# Mutating a nanobody against a DUF3574 protein

The target is a DUF3574 domain-containing protein from Fictibacillus macauensis ZFHKF-1, possibly a single domain of it. The site considered here is mostly helical.

Target sequence: MGQFKTGVTQGFNFTTGTNYRITVGINDGDTNCQPIPTAQALAYIERVCSVTFPNGYTVLESVTGYTDRRTGRPYVQTSFVIIVLNTTEAEVLECVSLYSQRFNQRILVERTRVDYTYYK

Starting nanobody: QVQLVESGGGLVQPRGSLRLSCAASGFTIDDYRISWYRQAPGKEREMVSTIYGFTDYTNYSDSVKGRFTISRDNAKNTVYLHMNSLKPEDTAVYYCNARDKYSTPWGQGTQVTVSS

This is the structural model for those sequences.
Amino acid sequence: MGQFKTGVTQGFNFTTGTNYRITVGINDGDTNCQPIPTAQALAYIERVCSVTFPNGYTVLESVTGYTDRRTGRPYVQTSFVIIVLNTTEAEVLECVSLYSQRFNQRILVERTRVDYTYYK
Amino acid sequence: QVQLVESGGGLVQPRGSLRLSCAASGFTIDDYRISWYRQAPGKEREMVSTIYGFTDYTNYSDSVKGRFTISRDNAKNTVYLHMNSLKPEDTAVYYCNARDKYSTPWGQGTQVTVSS
């Protein structure tokens, strides 16, 4: 079995790393009301990220929701998704601890292995 | 110029106490995350404690929990490490660093020696 390399453009040179995705809703976990204006919540989220993740971070405004299957009641809130590549679990734990305290919310944390590169 | 300068180290008897200082210049600690680290001879630098300048969050490594307390005085632009119940294994050079996205340089550190 042969392969041909003629005519193939330069491919990406991927590095393997660890990606963290952190999802934090900004409604109070007990009242399901939003006590902090969205702009103020984002400012706090970015302030923490900027000092915790010096190698970079991405913050996305989002909506999260679910329906209580027993009552049929929908729950919807403004949320932020923070994506951080090549950080430590300790730094992620610090970040989510601060957000849990600030927003009184459970925080979803996902960890995945990824191949990444920076294209020039 | 941005820097953090450590001071307050010295020779102390076991079960003794010391207070280390981390004085910041060229920036205000209000906006930063500042950590104490230590490095014993032949060992890698390890985190000891972390404080944020804009919230009450603090954390500690397992080896120092209950014995060390980190604090700050924003008016003096200084972070402190209050070390109590000192042990010979706490002997190290202690550094503070912001670990911000600008990679604040390491200072010279301050030597803590706990005698036997």

The site comprises the target's Tyr44, Arg47, Val48, Ser50, Val51, Thr52, Glu91, Glu94, Ser97, Leu98 and Gln101 in helices, and Pro54 in a loop. Numbering runs sequentially along each chain, without an antibody scheme. All mutations are in the nanobody, whose binding loops are CDR1, CDR2 and CDR3.

Every structure and binding effect below is computed, and however believable, none has been measured. Each variant is built on and compared with the best design so far. At first that is the starting nanobody, which has no reliable pose on the target.

## Variant 1

What does Arg33→Asn/Tyr52→His/Phe54→Ile do across CDR1 and CDR2?

The variant is inferior by the score and is dropped. It removes a positive charge and shrinks two aromatic side chains. Neither it nor the start docks reliably, so contacts cannot explain the difference.

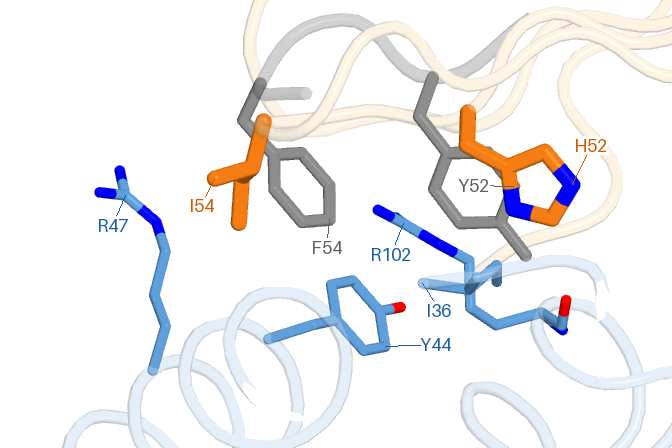
Tyr52→His/Phe54→Ile with target Ile36, Tyr44, Arg47 and Arg102, the old binder laid onto the new pose; old side chains are gray, new ones orange and target residues blue. Here and below, any dashes link polar atoms that lie close in one sampled model; the discussion ignores those that don't recur across predictions.

## Variant 2

How does Ile29→Ser/Tyr32→Phe in CDR1 fare?

It is far superior by the score and becomes the best design so far. A defined pose appears, with CDR2 against the target's helices and charged CDR1 residues forming salt bridges. Yet Ser29 makes no lasting contact, and Phe32, now without a hydroxyl, only grazes the target's Val51. The pair may act by shaping CDR1, and neither mutation can be credited alone.

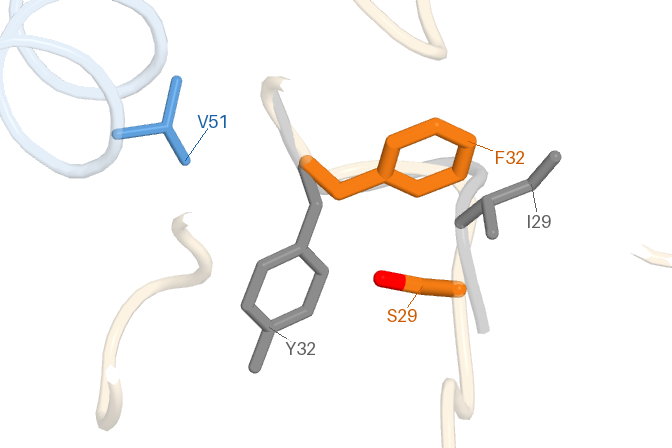
Ile29→Ser/Tyr32→Phe, shown with target Val51.

## Variant 3

What follows from Phe54→Leu in CDR2?

By the score the result is far inferior, and Phe54 stays. Its ring lies against the target's Tyr44, Arg47, Val48 and Val51, whereas the leucine variant has no dependable pose. Leucine is also hydrophobic, so this single mutation suggests that the patch needs the broad, flat face of a ring as well.

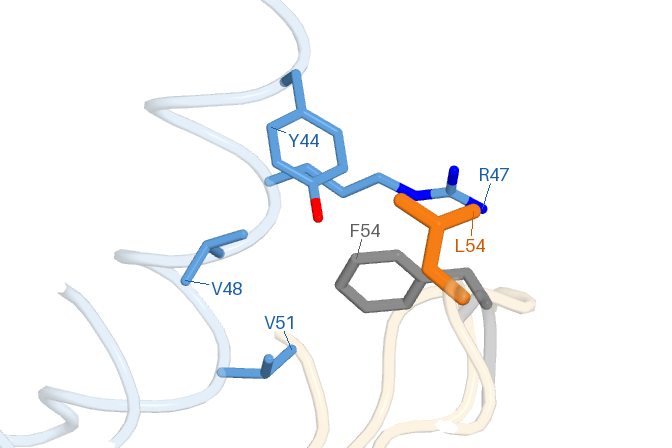
Phe54→Leu laid onto the earlier pose, with target Tyr44, Arg47, Val48 and Val51.

## Variant 4

How does Asp31→Val/Phe54→Tyr/Thr55→Leu compare?

This combination is far inferior by the score and is discarded. Before, Asp31 in CDR1 forms a salt bridge with the target's Arg47, and Thr55 in CDR2 rests against target Tyr44 and Leu98. Afterward the docking is uncertain. Valine cannot pair with a charge, tyrosine brings a hydroxyl to Phe54's largely nonpolar patch, and leucine is bulkier than threonine. Any of these could be responsible.

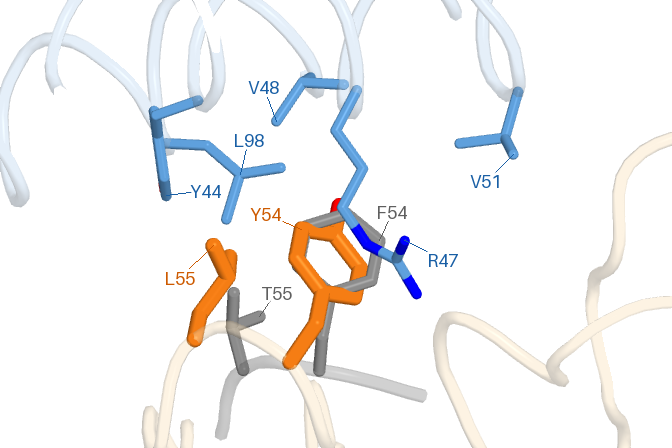
Phe54→Tyr/Thr55→Leu, with target Tyr44, Arg47, Val48, Val51 and Leu98.

## Variant 5

What is the effect of Thr50→Trp/Tyr52→His/Thr55→Met, all in CDR2?

The score rates it far inferior, so it is set aside. The nanobody's Tyr52 covers the target's Val51 and Leu98 and hydrogen-bonds to target Thr52 and Glu94, which the nanobody's Thr50 also touches. The variant cannot be placed with confidence. Histidine may fall short of those partners, or the enlarged residues at 50 and 55 may crowd the helices.

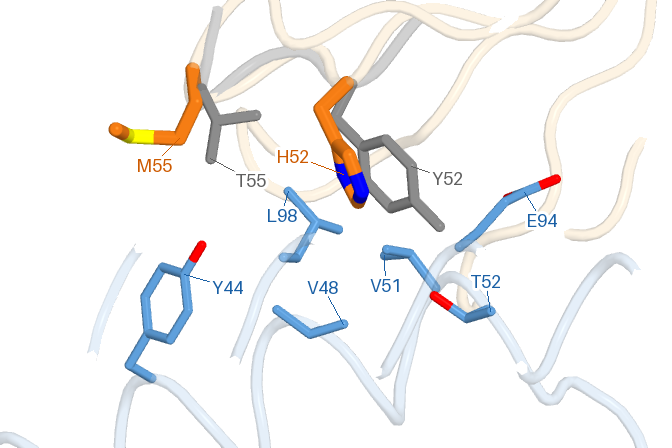
Tyr52→His/Thr55→Met laid onto the earlier pose, with target Tyr44, Val51, Thr52, Glu94 and Leu98.

## Variant 6

What happens with Asp30→Thr/Arg33→Lys in CDR1?

A far inferior score rules the pair out. Asp30 bridges to the target's Arg47, while Arg33 lies along target Val51 and bridges to Glu94. No reliable pose survives the mutations. Threonine gives up a charge, and lysine keeps one but lacks arginine's flat group of hydrogen-bond donors, so either salt bridge may be at stake.

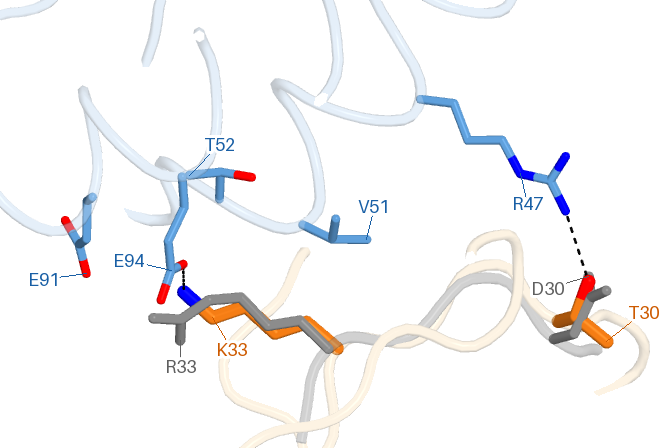
Asp30→Thr/Arg33→Lys, with target Arg47, Val51, Glu91 and Glu94.

## Variant 7

Where does Phe32→Tyr/Tyr52→Asp/Asn59→Ser leave the design?

It comes out far inferior by the score and is not kept. Phe32 and Asn59 only brush the target's Val51 and Glu94, respectively, whereas Tyr52 is a central contact. The variant's placement is uncertain. Aspartate removes that ring and would put a negative charge near target Glu94, a plausible cause, though undoing part of variant 2 may also matter.

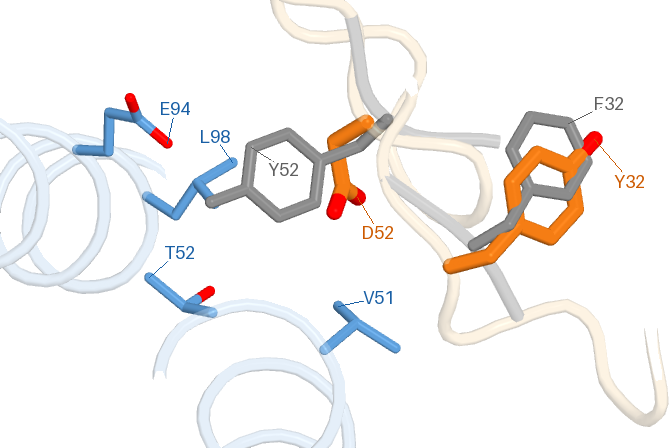
Phe32→Tyr/Tyr52→Asp laid onto the earlier pose, with target Val51, Thr52, Glu94 and Leu98.

## Variant 8

What comes of Tyr52→Thr/Phe54→Trp in CDR2?

This variant, too, is far inferior by the score and is dropped. Both original rings touch the target's Val51, and the new pair gives no trustworthy pose. Threonine is probably too short to span target Val51 and Leu98, while tryptophan may be too large beside target Tyr44 and Arg47. The two effects cannot be separated.

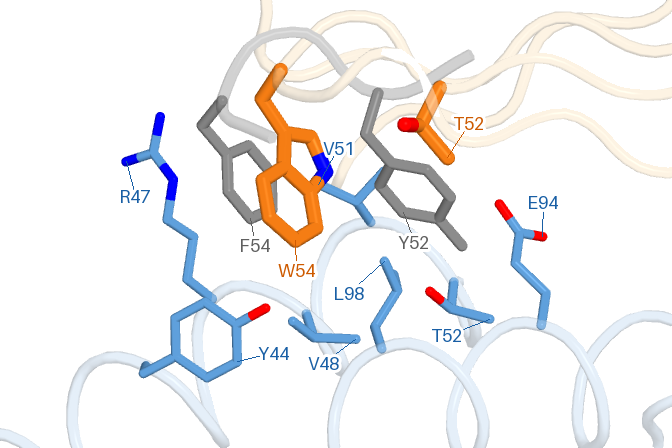
Tyr52→Thr/Phe54→Trp, with target Tyr44, Arg47, Val51, Glu94 and Leu98.

## Variant 9

How does Tyr52→Trp fare alone?

It is about level by the score, and Tyr52 stays. Tryptophan retains contact with the target's Val51 and Leu98 and a hydrogen bond to Glu94. It adds packing against target Val48 and Glu94 but gives up the bond to Thr52.

Nearby, Arg33 gains a salt bridge to target Glu91, Thr55 a hydrogen bond to target Tyr44, and Tyr57 a contact with target Gln101. However, Arg33 and Phe54 leave target Val51, and Asp31 stops packing against target Arg47. Gains and losses appear to cancel.

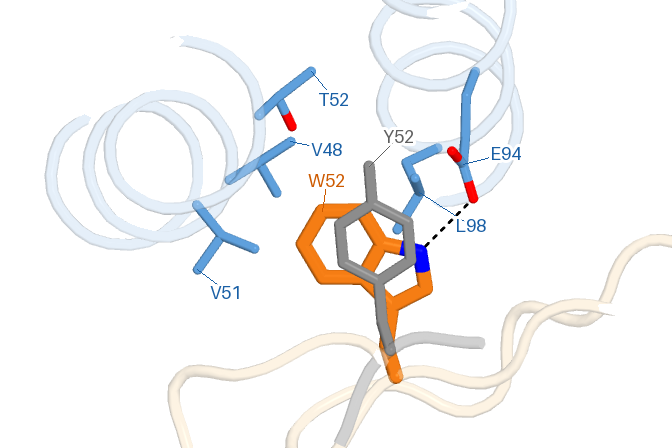
Tyr52→Trp, with target Val48, Val51, Thr52, Glu94 and Leu98.

## Variant 10

What does Phe54→His/Tyr57→Gly do in CDR2?

The score is far inferior, and both original residues remain. Tyr57 lies across the target's Glu94, Ser97 and Leu98, and the variant has no settled pose. Glycine removes that whole side chain and loosens the backbone, while histidine offers a smaller, more polar ring to Phe54's patch. Both plausibly cost packing.

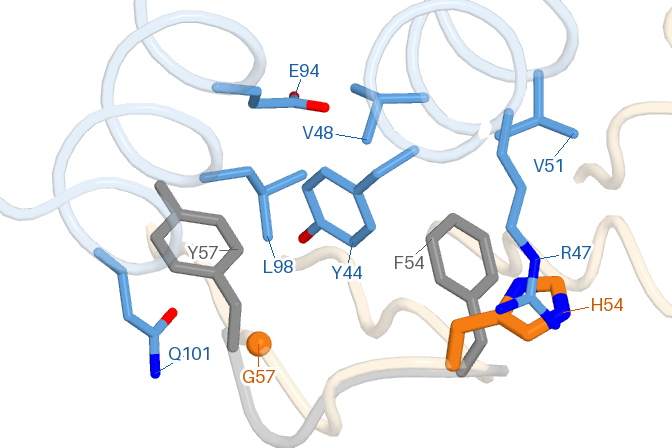
Phe54→His/Tyr57→Gly laid onto the earlier pose, with target Tyr44, Arg47, Val48, Glu94 and Leu98.

## Variant 11

What is the result of Lys101→Pro in CDR3?

On its own it is inferior by the score and is not adopted. Lysine lightly touches the target's Glu46, Ser50 and Val51, while proline makes no steady contact here. The nanobody's Arg99 also loses its packing against target Val51 and Pro54 and its hydrogen bond to the backbone of target Thr52. Proline restricts the backbone and, in this setting, may shift the loop.

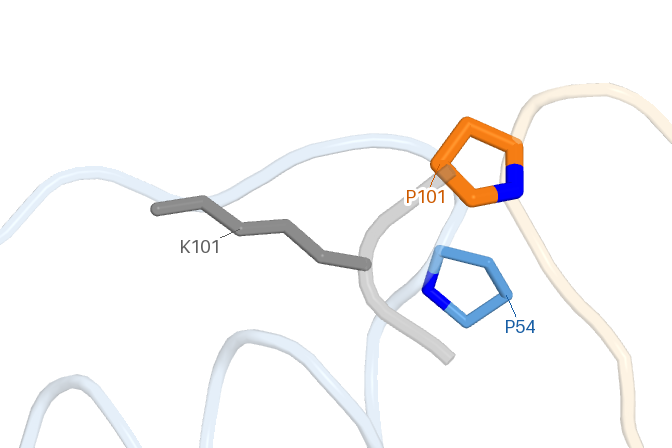
Lys101→Pro with target Pro54, the old binder laid onto the new pose.

## Variant 12

How does Phe54→Thr/Tyr57→Glu in CDR2 compare?

By the score it is far inferior and goes no further. The two rings, which meet the target around Tyr44 and Leu98 respectively, are gone, and so is a credible pose. Threonine covers much less surface than phenylalanine, and glutamate could be repelled by the target's Glu94.

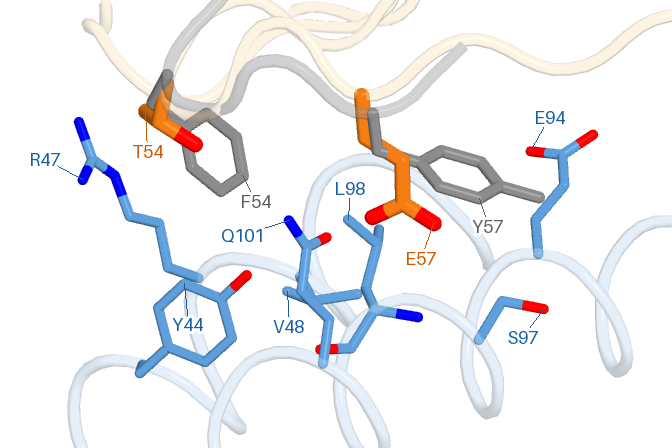
Phe54→Thr/Tyr57→Glu laid onto the earlier pose, with target Tyr44, Arg47, Glu94, Ser97 and Leu98.

## Variant 13

What follows from Ser29→Ile/Ser103→Gly/Thr104→Asn, spanning CDR1 and CDR3?

The trio is far inferior by the score and is rejected. Positions 29 and 103 make no steady contact before or after, and Asn104 loses threonine's contact with the target's Pro54. Asp30 trades its salt bridge to target Arg47 for a backbone hydrogen bond, and Asp31 no longer packs against that arginine. Restoring Ile29 may disturb CDR1, but the CDR3 mutations could share the blame.

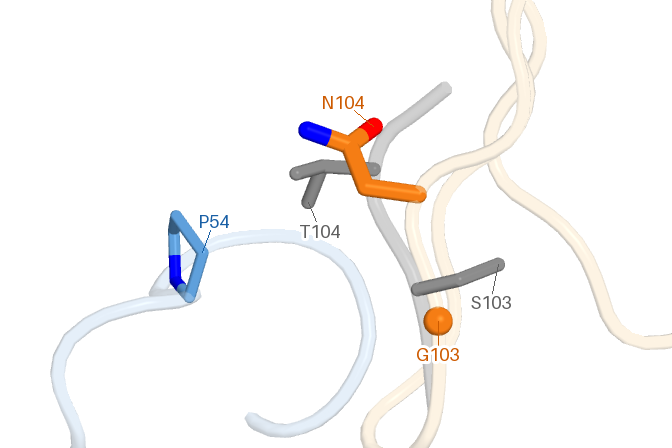
Ser103→Gly/Thr104→Asn, shown with target Pro54.

## Variant 14

What happens when Tyr52→Trp/Lys101→Pro/Thr104→Ser are combined?

Together they are superior by the score, and all three pass into the best design so far. Trp52 makes the same contacts as in variant 9, and the links to the target's Glu91, Tyr44 and Gln101 reappear. Pro101 now sits against target Ser50 and Val51, which lysine only skimmed. Meanwhile Ser104 lets go of target Pro54, Phe54 of target Val51, and Thr55 of target Leu98.

Alone, tryptophan is neutral and proline unfavorable, so context matters. Trp52 or the smaller Ser104 may let CDR3 seat its proline, but no single mutation earns the credit.

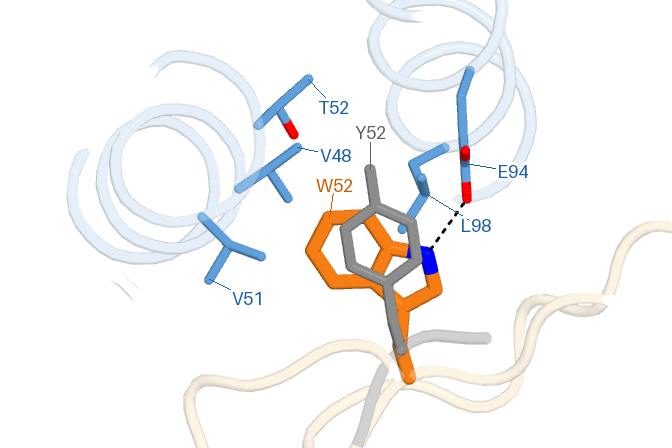
Tyr52→Trp, with target Val48, Val51, Thr52, Glu94 and Leu98.

## Variant 15

What does Gly53→Ala do in CDR2?

The score finds it superior, and Ala53 is carried forward. Neither residue touches the target steadily, so contacts do not explain the gain. Alanine allows fewer backbone conformations than glycine and may steady the loop between the nanobody's Trp52 and Phe54.

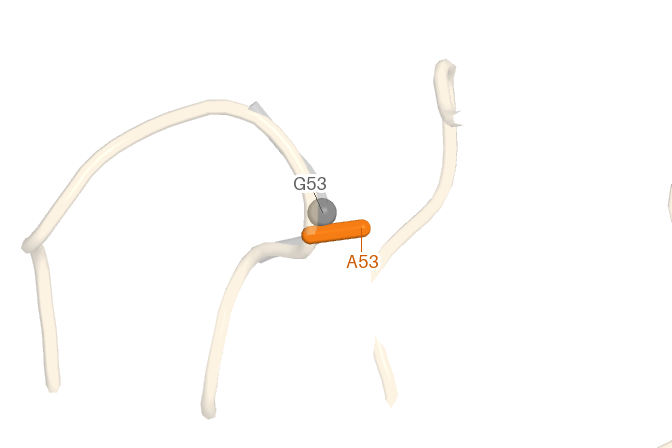
Gly53→Ala, with no target residue close enough to be drawn.

## Variant 16

How does Phe32→Ile/Thr50→Ala/Tyr57→Pro fare?

It is far inferior by the score and is discarded. Phe32 and Thr50 make only marginal contacts, with the target's Val51 and Glu94, but Tyr57 now covers target Ser97, Leu98 and Gln101. The variant does not dock convincingly. Proline removes that ring and may bend CDR2, although the other two mutations could also alter the loops.

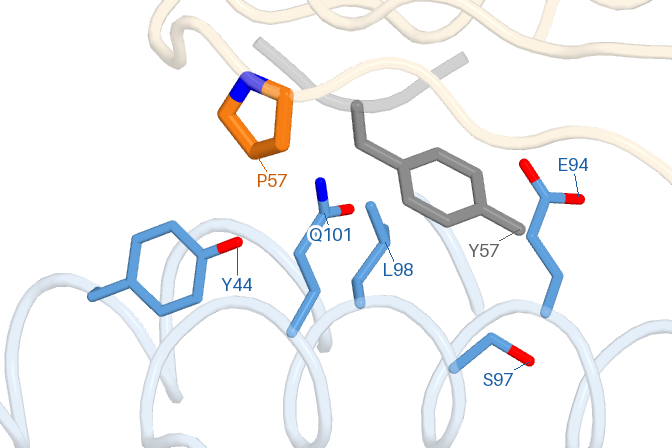
Tyr57→Pro, with target Tyr44, Glu94, Ser97, Leu98 and Gln101.

## Variant 17

What comes of Asp31→Gln/Arg33→Ser/Thr50→Ser?

The outcome is far inferior by the score, and none is kept. Asp31 pairs with the target's Arg47, and Arg33 with both Glu91 and Glu94 on the target. With neutral replacements, the pose becomes unreliable. Losing these salt bridges seems a likelier cause than trimming Thr50, which scarcely reaches target Glu94.

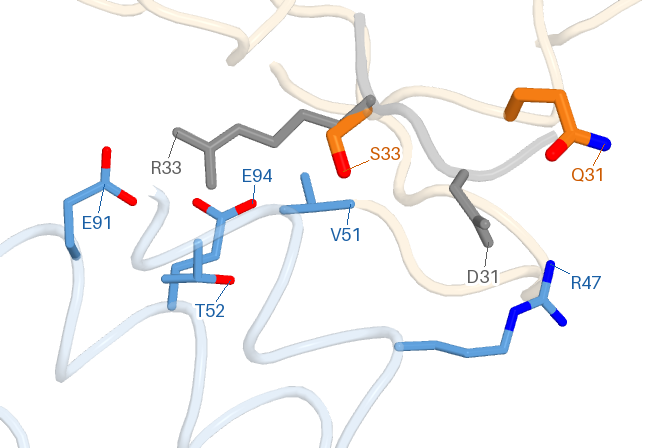
Asp31→Gln/Arg33→Ser laid onto the earlier pose, with target Arg47, Val51, Glu91 and Glu94.

## Variant 18

What is the effect of Phe32→Lys in CDR1?

This single mutation is far inferior by the score, so Phe32 stays. Phenylalanine just reaches the target's Val51, and lysine holds no steady contact. So small a loss hardly explains so large a drop. The ring may instead support the shape of CDR1 between the salt-bridging Asp31 and Arg33.

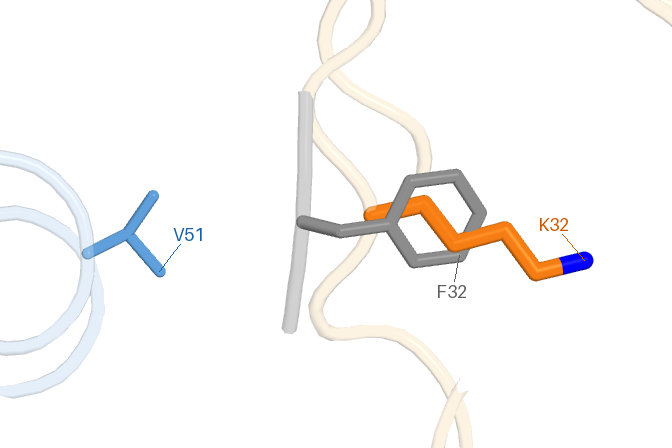
Phe32→Lys, shown with target Val51.

## Variant 19

How does Trp52→Phe/Tyr57→Arg in CDR2 compare?

The score places it far inferior, and the pair is dropped. Trp52 and Tyr57 both contact the target's Leu98, and the variant lacks a dependable pose. Phenylalanine cannot make the hydrogen bond to target Glu94 that tyrosine and tryptophan both provide, while arginine replaces a ring with a flexible, charged chain. Either could account for the drop.

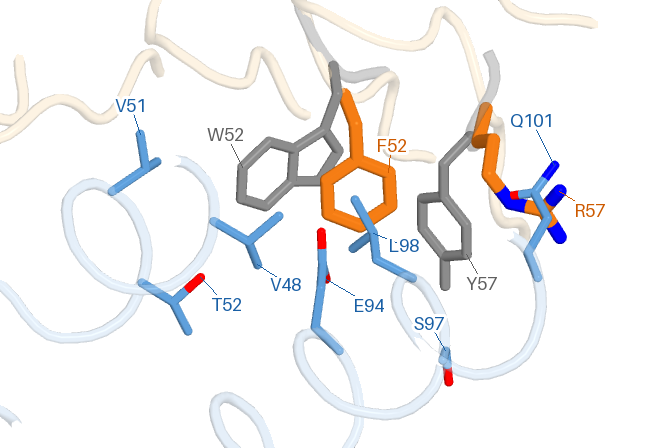
Trp52→Phe/Tyr57→Arg laid onto the earlier pose, with target Val48, Val51, Glu94, Leu98 and Gln101.

## The resulting design and the target's preferences

The best design overall is variant 15, which carries Ile29→Ser/Tyr32→Phe/Tyr52→Trp/Gly53→Ala/Lys101→Pro/Thr104→Ser. It is far superior to the start by the score, and its predicted interface is moderately confident.

Final nanobody: QVQLVESGGGLVQPRGSLRLSCAASGFTSDDFRISWYRQAPGKEREMVSTIWAFTDYTNYSDSVKGRFTISRDNAKNTVYLHMNSLKPEDTAVYYCNARDPYSSPWGQGTQVTVSS

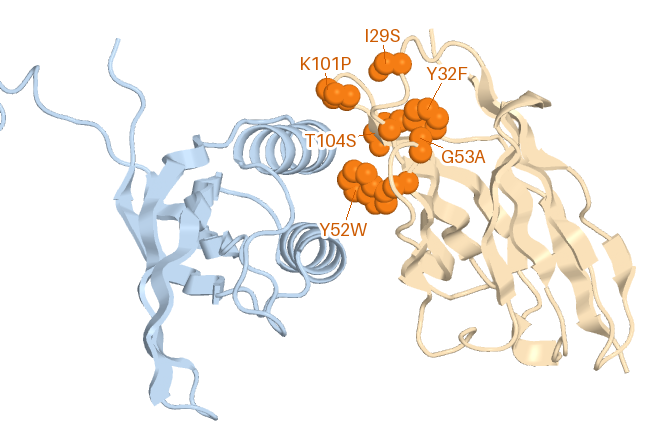
The whole final complex, with the target pale blue, the binder pale orange and the side chains that differ from the start as orange spheres.

The predictions favor an aromatic CDR2. Position 52 suits tryptophan or tyrosine, a large ring that covers the target's Val51 and Leu98 and donates a hydrogen bond to Glu94. Position 54 suits phenylalanine, against target Tyr44, Arg47 and Val48. Tyr57 covers target Ser97, Leu98 and Gln101, and the small, polar Thr55 hydrogen-bonds to target Tyr44.

Around these rings, the predictions favor complementary charges. Asp30 and Asp31 pair with the target's Arg47, and Arg33 with target Glu91 and Glu94. In CDR3, Arg99 bridges to target Glu91 and rests against Val51 and Pro54. Pro101 fits against target Ser50 and Val51, but is favored only in the company of Trp52 and Ser104. Phe32 and Ala53, and perhaps Ser29, seem to help through loop shape.

The clearest mutations to avoid, each tested alone, are leucine at 54 and lysine at 32. On the weaker evidence of combined mutations, the predictions also disfavor shrinking or removing the rings at 52 and 57, placing acidic side chains near the target's Glu94, and neutralizing the charges of CDR1.